The target was a DUF1330 domain-containing protein from Flavobacteriaceae. Its sequence: MSQSYIEVTPEKFKEFIDFEIEGPFQMLNLLKFKEKVNETGTSGAEAYLEYMKAATPFFQDSKAKIIFNGKPMFNIIGPENHLEWDKVLIVEYASKQDFLGMITKEGYPGHLRTRALEDSRLILCTS

The binder was a 119-residue nanobody (VHH), which began as: QGQLVESGGGLVQPGGSLRLSCADAGSIAKYPILAWYRQAPGKERELVARILSTGDTDYADFVKGRFTISRDNAKSTLYLQMNSLKPEDTAMYYCARFEVVGGLLERYWGQGTRVTVSA

Predicted complex (target, then binder):
């Protein structure tokens, strides 16, 4: 019984709100794209690109920095014959309030992200 | 669920003060993010202040320490204390709440309360 994780739950969002962070942090995105997005007839990769395009003004306004954008090529350690993720994206935010400012802004295209993905992880990291 | 009701707006002279209230018939404690926005004639709505369920706050640059956002969960009320008001603060003021619905962060507006700052 594998479970996919695409959308935040109210409980996890509250947990993030309650989590104390003061400085810059990174959001690690592990992304698995749908093969096809029924709503648009495009691939999940194409749909995710449309999300990123629509989200660019919001990232710029929040001073978010893409510090890594990579394509997994194969697992050196991991499941045989199975590449779980299609993209690894790491975005740095200056503060929790900057991240929240981005996702609360009118027109933020969260729906476009959701419809592109078969599975994902969004992991808060600090260095 | 658009139960947010603003009050406390009015006419005030420059340098004056007003306290805006935003009441919710339910509990505001469940909302992770509450905010005040404003819209001057011919302009887009802009954030004034945001407060998290933790009490952590963030203010727009133009506030410059003049406004204070606060929440009283027991009274289910969000406040905006506005001091040292200027004519450019004239606007319709809206409270907003955010909640996760269907995996997306949704914003819900109140109806607004008018603030006019003039001599």
């Amino acid at each position: 019984m594998s479970q996919s994780y695409i959308e935040v739950t109210p409980e996890k969002f509250k947990e993030f709100i309650d989590f104390e962070i003061e400085g810059p942090f990174q959001m690690l995105n592990l992304l698995k794209f749908k093969e096809k997005v029924n709503e648009t007839g495009t691939s999940g990769a194409e749909a995710y690109l449309e999300y990123m395009k629509a989200a660019t003004p919001f990232f710029q306004d929040s001073k978010a920095k893409i510090i890594f954008n990579g394509k997994p090529m194969f697992n050196i350690i991991g499941p045989e014959n199975h590449l779980e993720w299609d993209k690894v994206l790491i975005v740095e935010y200056a503060s929790k309030q900057d991240f929240l400012g981005m996702i609360t802004k009118e027109g933020y295209p969260g729906h476009l992200r959701t419809r592109a993905l078969e599975d994902s992880r969004l992991i808060l990291c600090t260095s | 669920q658009g139960q947010l009701v603003e009050s406390g707006g009015g006419l005030v002279q420059p340098g004056g003060s007003l306290r805006l209230s935003c009441a919710d018939a339910g509990s505001i404690a469940k909302y992770p993010i509450l905010a005040w926005y404003r819209q001057a004639p011919g302009k887009e709505r802009e954030l004034v202040a945001r407060i998290l369920s933790t009490g952590d706050t963030d203010y727009a640059d133009f506030v410059k320490g003049r406004f204070t956002i606060s929440r009283d969960n027991a009274k289910s009320t969000l406040y905006l204390q506005m001091n040292s008001l200027k004519p450019e603060d004239t606007a319709m003021y809206y409270c907003a709440r955010f909640e996760v619905v269907g995996g997306l962060l949704e914003r819900y507006w109140g109806q607004g309360t008018r603030v006019t700052v003039s001599a």

The site was mostly helical and drew on two stretches of the target, E7 to D18 and K96 to T114. It mixed hydrophobic residues, such as F13, I17 and L100, with polar ones, such as Q97, T104 and E106. Numbering runs sequentially along each chain and follows no antibody scheme.

All structures and binding outcomes here were predicted by computer, and none was measured. Each variant was made from the baseline, meaning the best design up to that point.

## Variant 1: R50N

After R50N, the binder lost predicted affinity relative to the baseline. In CDR2, R50 had formed hydrogen bonds with target Q97, including one to its backbone. Asparagine kept no lasting contact, probably because it was too short to span the gap.

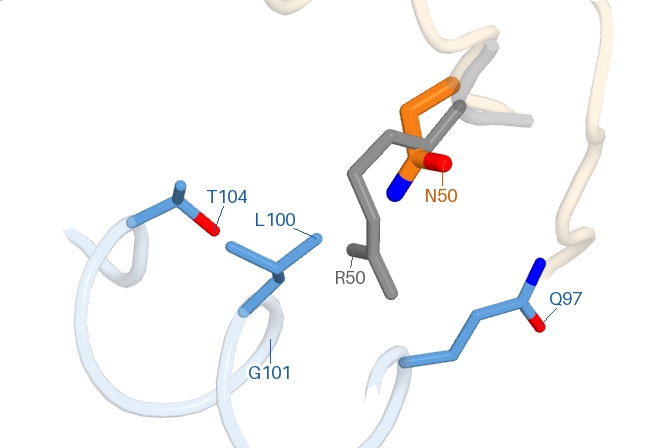
R50N near target Q97, L100, G101 and T104, with the old side chain in gray, the new in orange and target residues in blue. In every panel, a dashed line is a polar contact in that particular model; only those that persist from model to model count as bonds in the text.

## Variant 2: D56T, D58G and F98D

Together, D56T, D58G and F98D greatly weakened the modelled interaction. In CDR2, D56 had grazed target Q97 and D58 had rested against it, while F98 in CDR3 lay against target T104. The variant could not be placed reliably on the target. Trading an aromatic ring for a charge may have been costly, but no mutation was tested alone.

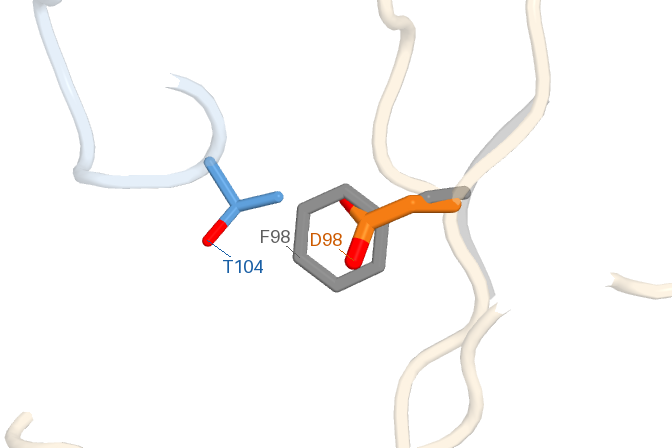
F98D beside target T104.

## Variant 3: G102Q

With G102Q, the complex was predicted to be about as stable as before. Glycine and glutamine at this CDR3 position both only brushed target E7, so the added amide apparently found little to do. The baseline kept glycine.

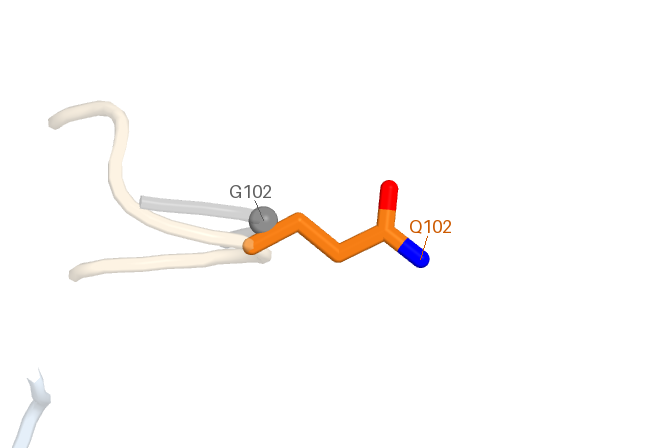
G102Q, with no target residue near enough to be drawn.

## Variant 4: D58V

D58V raised the computed affinity and entered the baseline. Valine sat against target Q97 as aspartate had, and binder L52 now met Q97 too. An uncharged side chain may have suited this spot because burying a carboxylate means stripping away tightly held water.

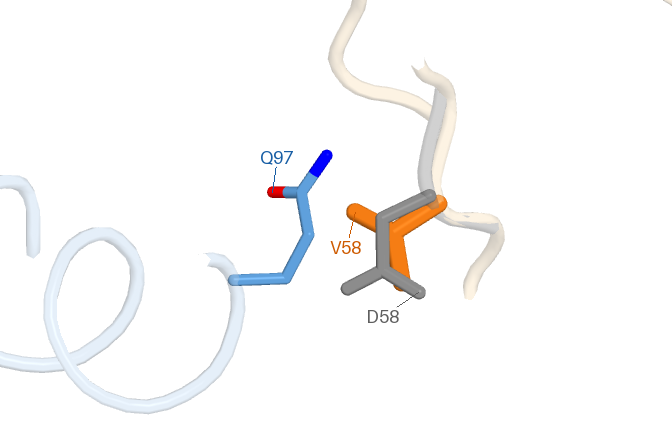
D58V beside target Q97.

## Variant 5: I33R

After I33R, predicted affinity fell far below the baseline. I33 in CDR1 had leaned on target F13, whereas the arginine variant had no dependable binding mode. A long, charged side chain was probably a poor match for that hydrophobic patch.

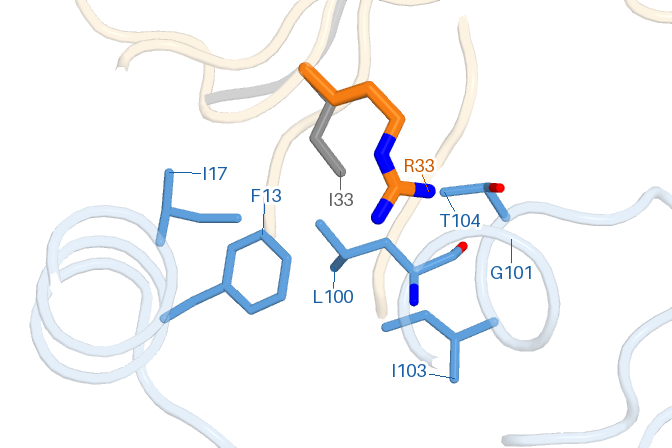
I33R laid onto the earlier design's pose, among target F13, I17, L100, I103 and T104.

## Variant 6: L52V

L52V left the modelled interaction essentially unchanged and was not kept. Leucine in CDR2 had touched target Q97 and L100, while valine touched I17 instead. One set of contacts seemed to make up for the other.

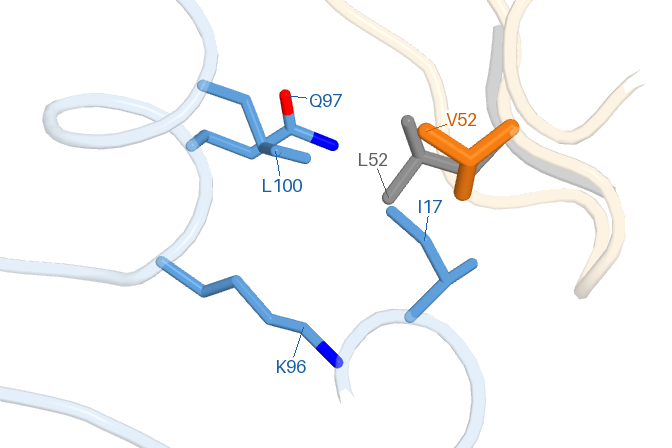
L52V among target I17, K96, Q97 and L100.

## Variant 7: G102R

Once the binder acquired G102R, the complex was predicted to be more stable, and the mutation was carried forward. Arginine, like glycine, only skimmed target E7, so direct contacts did not explain the gain. Longer-range attraction to the glutamate was a possibility, consistent with the lack of benefit from neutral glutamine.

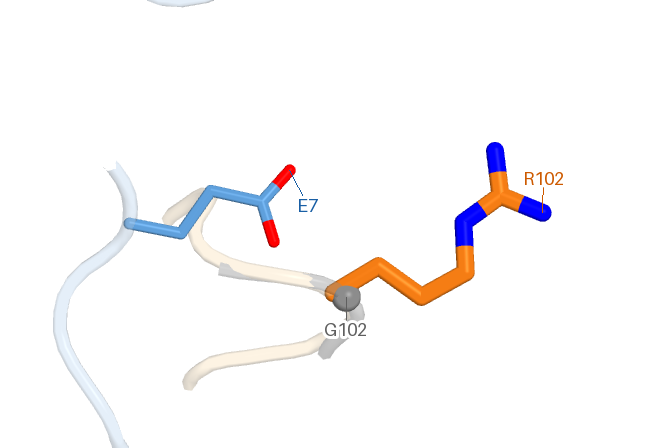
G102R near target E7.

## Variant 8: R50S

Relative to the baseline, R50S sharply lowered the computed affinity. Serine made neither of arginine's hydrogen bonds to target Q97, and binder L52 also lost touch with that residue. As with asparagine, being polar was apparently insufficient without arginine's reach.

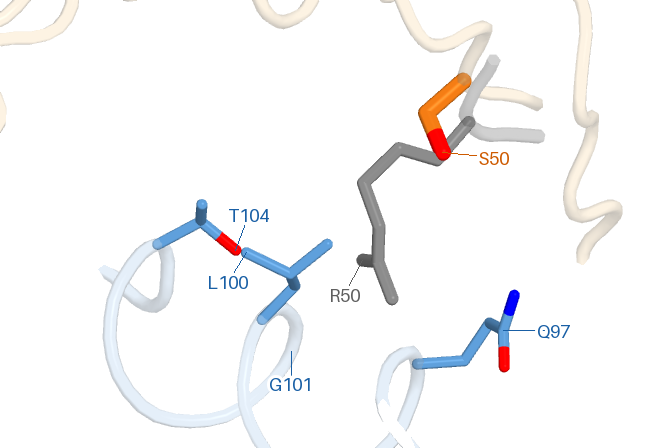
R50S near target Q97, L100, G101 and T104.

## Variant 9: L52I, T57A and V58Y

After L52I, T57A and V58Y, the binder gained predicted affinity, and all three CDR2 mutations joined the baseline. Position 52 shifted from target Q97 and L100 to I17. Position 57 still scarcely reached Q97, and tyrosine replaced valine against it.

Nearby, binder D56 gained two hydrogen bonds to target Q97, one involving backbone, while binder T54 left target I17. The richer bonding around Q97 may have helped, but this variant could not assign the gain to one mutation.

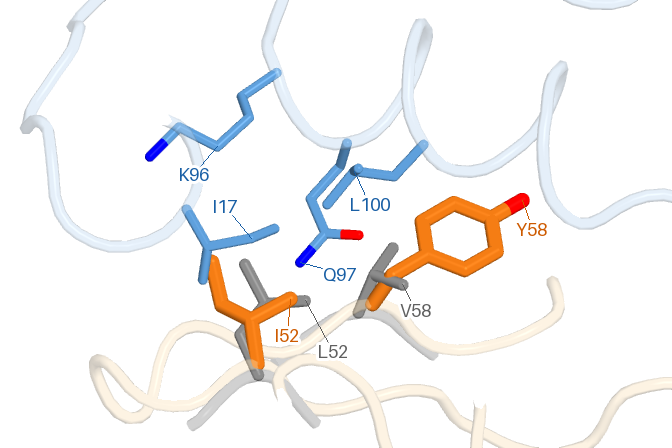
L52I and V58Y with target I17, K96, Q97 and L100.

## Variant 10: G103N

G103N severely weakened the modelled interaction. This CDR3 glycine had made only glancing contact with target E7 and V8. Asparagine pressed against E7, but neighbouring binder L104 lost its contacts with target G110 and H111. Glycine's small size or backbone freedom probably allowed the loop to seat L104, so a new contact came at a neighbour's expense.

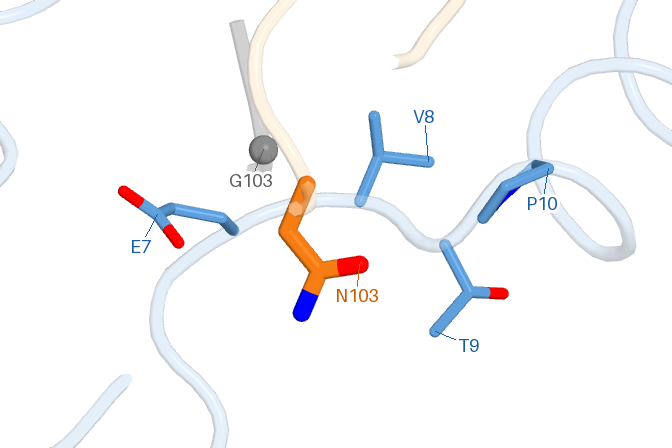
G103N beside target E7, V8, T9 and P10.

## Variant 11: A57L, Y58L and L104T

With A57L, Y58L and L104T, the complex was predicted to be much less stable. Position 57 stayed marginal to target Q97, and leucine at 58 merely grazed Q97 where tyrosine had fitted closely. In CDR3, threonine at 104 kept target H111 but lost G110. Binder I52 picked up target L100. Looser packing at 58 and 104 was a plausible cause, though the effects were not separated.

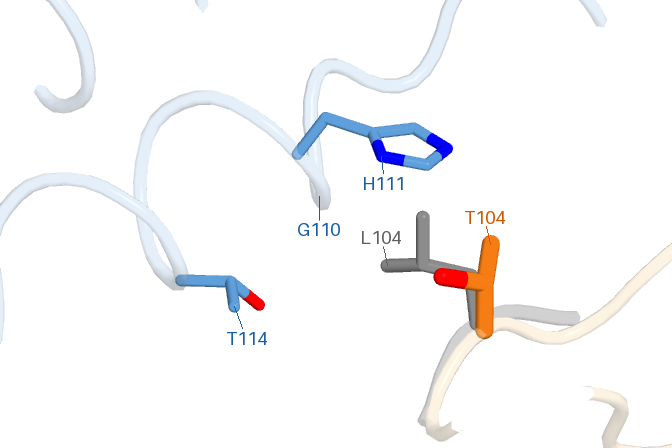
Binder mutation L104T near target G110, H111 and T114.

## Variant 12: T54P

T54P neither raised nor lowered the computed affinity appreciably, and threonine stayed. T54 in CDR2 had rested on target D18; proline had no persistent partner, while binder I52 gained target L100. Either the D18 contact mattered little or the new one offset its loss.

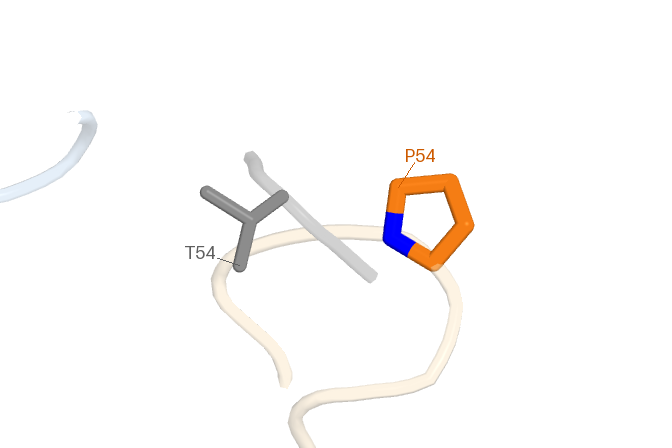
T54P, with the old binder laid onto the new pose and no target residue near enough to be drawn.

## Variant 13: I52L

After I52L, predicted affinity was on a par with the baseline, which kept isoleucine. Leucine retained target I17 and added Q97 and L100, and binder T54 regained I17, yet these extra contacts brought no clear benefit. This reversal suggested that the gain in variant 9 came from T57A, V58Y or both.

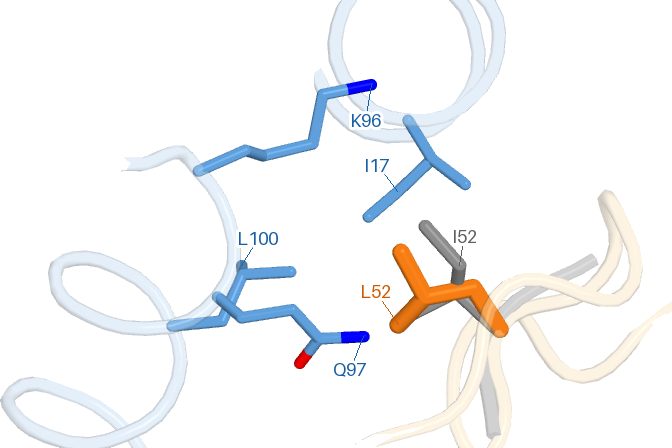
I52L among target I17, K96, Q97 and L100.

## Variant 14: I52W, T54I and G103P

The combination of I52W, T54I and G103P weakened the modelled interaction drastically. I52 had met target I17, T54 had met D18, and G103 had lain at the edge of E7 and V8. No trustworthy arrangement emerged for the variant. Tryptophan may have been too bulky, or proline too restrictive for CDR3, but the cause remained unresolved.

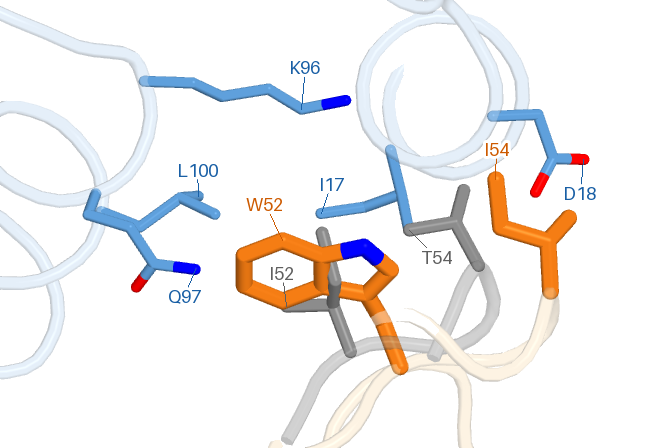
I52W and T54I with target I17, D18, K96, Q97 and L100.

## Variant 15: P32L, I33F and I52S

With P32L, I33F and I52S, the complex was expected to be far less stable. P32 and I33 in CDR1 had both covered target F13, and P32 and I52 had covered I17. The variant's position on the target was too uncertain to read contacts from. Larger CDR1 residues could have crowded this patch, and serine offered it little hydrophobic surface, but none could be singled out.

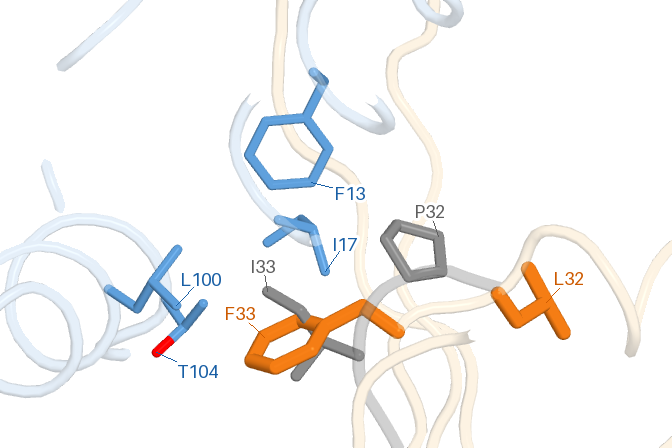
I33F and P32L near target F13, I17, L100 and T104.

## Variant 16: R102H

R102H left the computed affinity about level with the baseline, and arginine was retained. Both residues had only slight contact with target E7. Histidine is mostly uncharged at neutral pH, so its matching arginine cast doubt on a simple charge explanation. The contacts did not reveal why these two were favored.

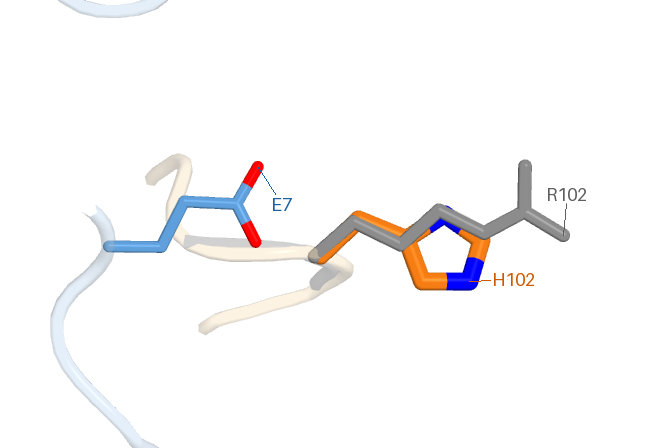
R102H near target E7.

## The resulting design

The best design was variant 9, which carried L52I, T57A, D58Y and G102R relative to the start and was predicted to bind far better. Its sequence: QGQLVESGGGLVQPGGSLRLSCADAGSIAKYPILAWYRQAPGKERELVARIISTGDAYYADFVKGRFTISRDNAKSTLYLQMNSLKPEDTAMYYCARFEVVRGLLERYWGQGTRVTVSA

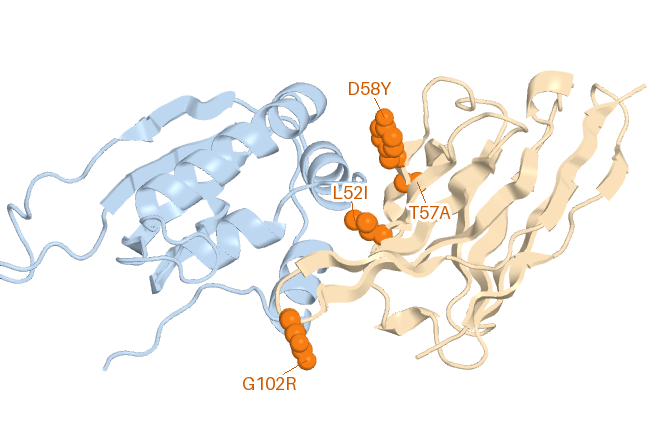
The whole final complex, with the target in pale blue, the binder in pale orange and side chains that differ from the start as orange spheres.

The predictions favored hydrophobic cover for target F13 and I17, shared among binder P32, I33, I52, V100 and L105. At position 52, a modest aliphatic residue sufficed: valine and isoleucine each matched leucine. Around target Q97, they favored the long hydrogen-bond donor R50, with D56 also bonding and an uncharged residue at 58, tyrosine in the best design.

In CDR3, the favored arrangement had arginine or histidine at 102, glycine at 103, and leucine at 104 against target G110 and H111. Binder F98 lay on target T104, R107 formed a salt bridge with target E106, and S53 in CDR2 hydrogen-bonded to target D18, although none of these three was tested alone.

The predictions argued most clearly against short polar residues at binder position 50, arginine at 33 and asparagine in place of G103. With less certainty, because the mutations came in groups, they also argued against extra bulk in CDR1, a very large or polar residue at 52, a negative charge at 98 and a smaller residue at 104.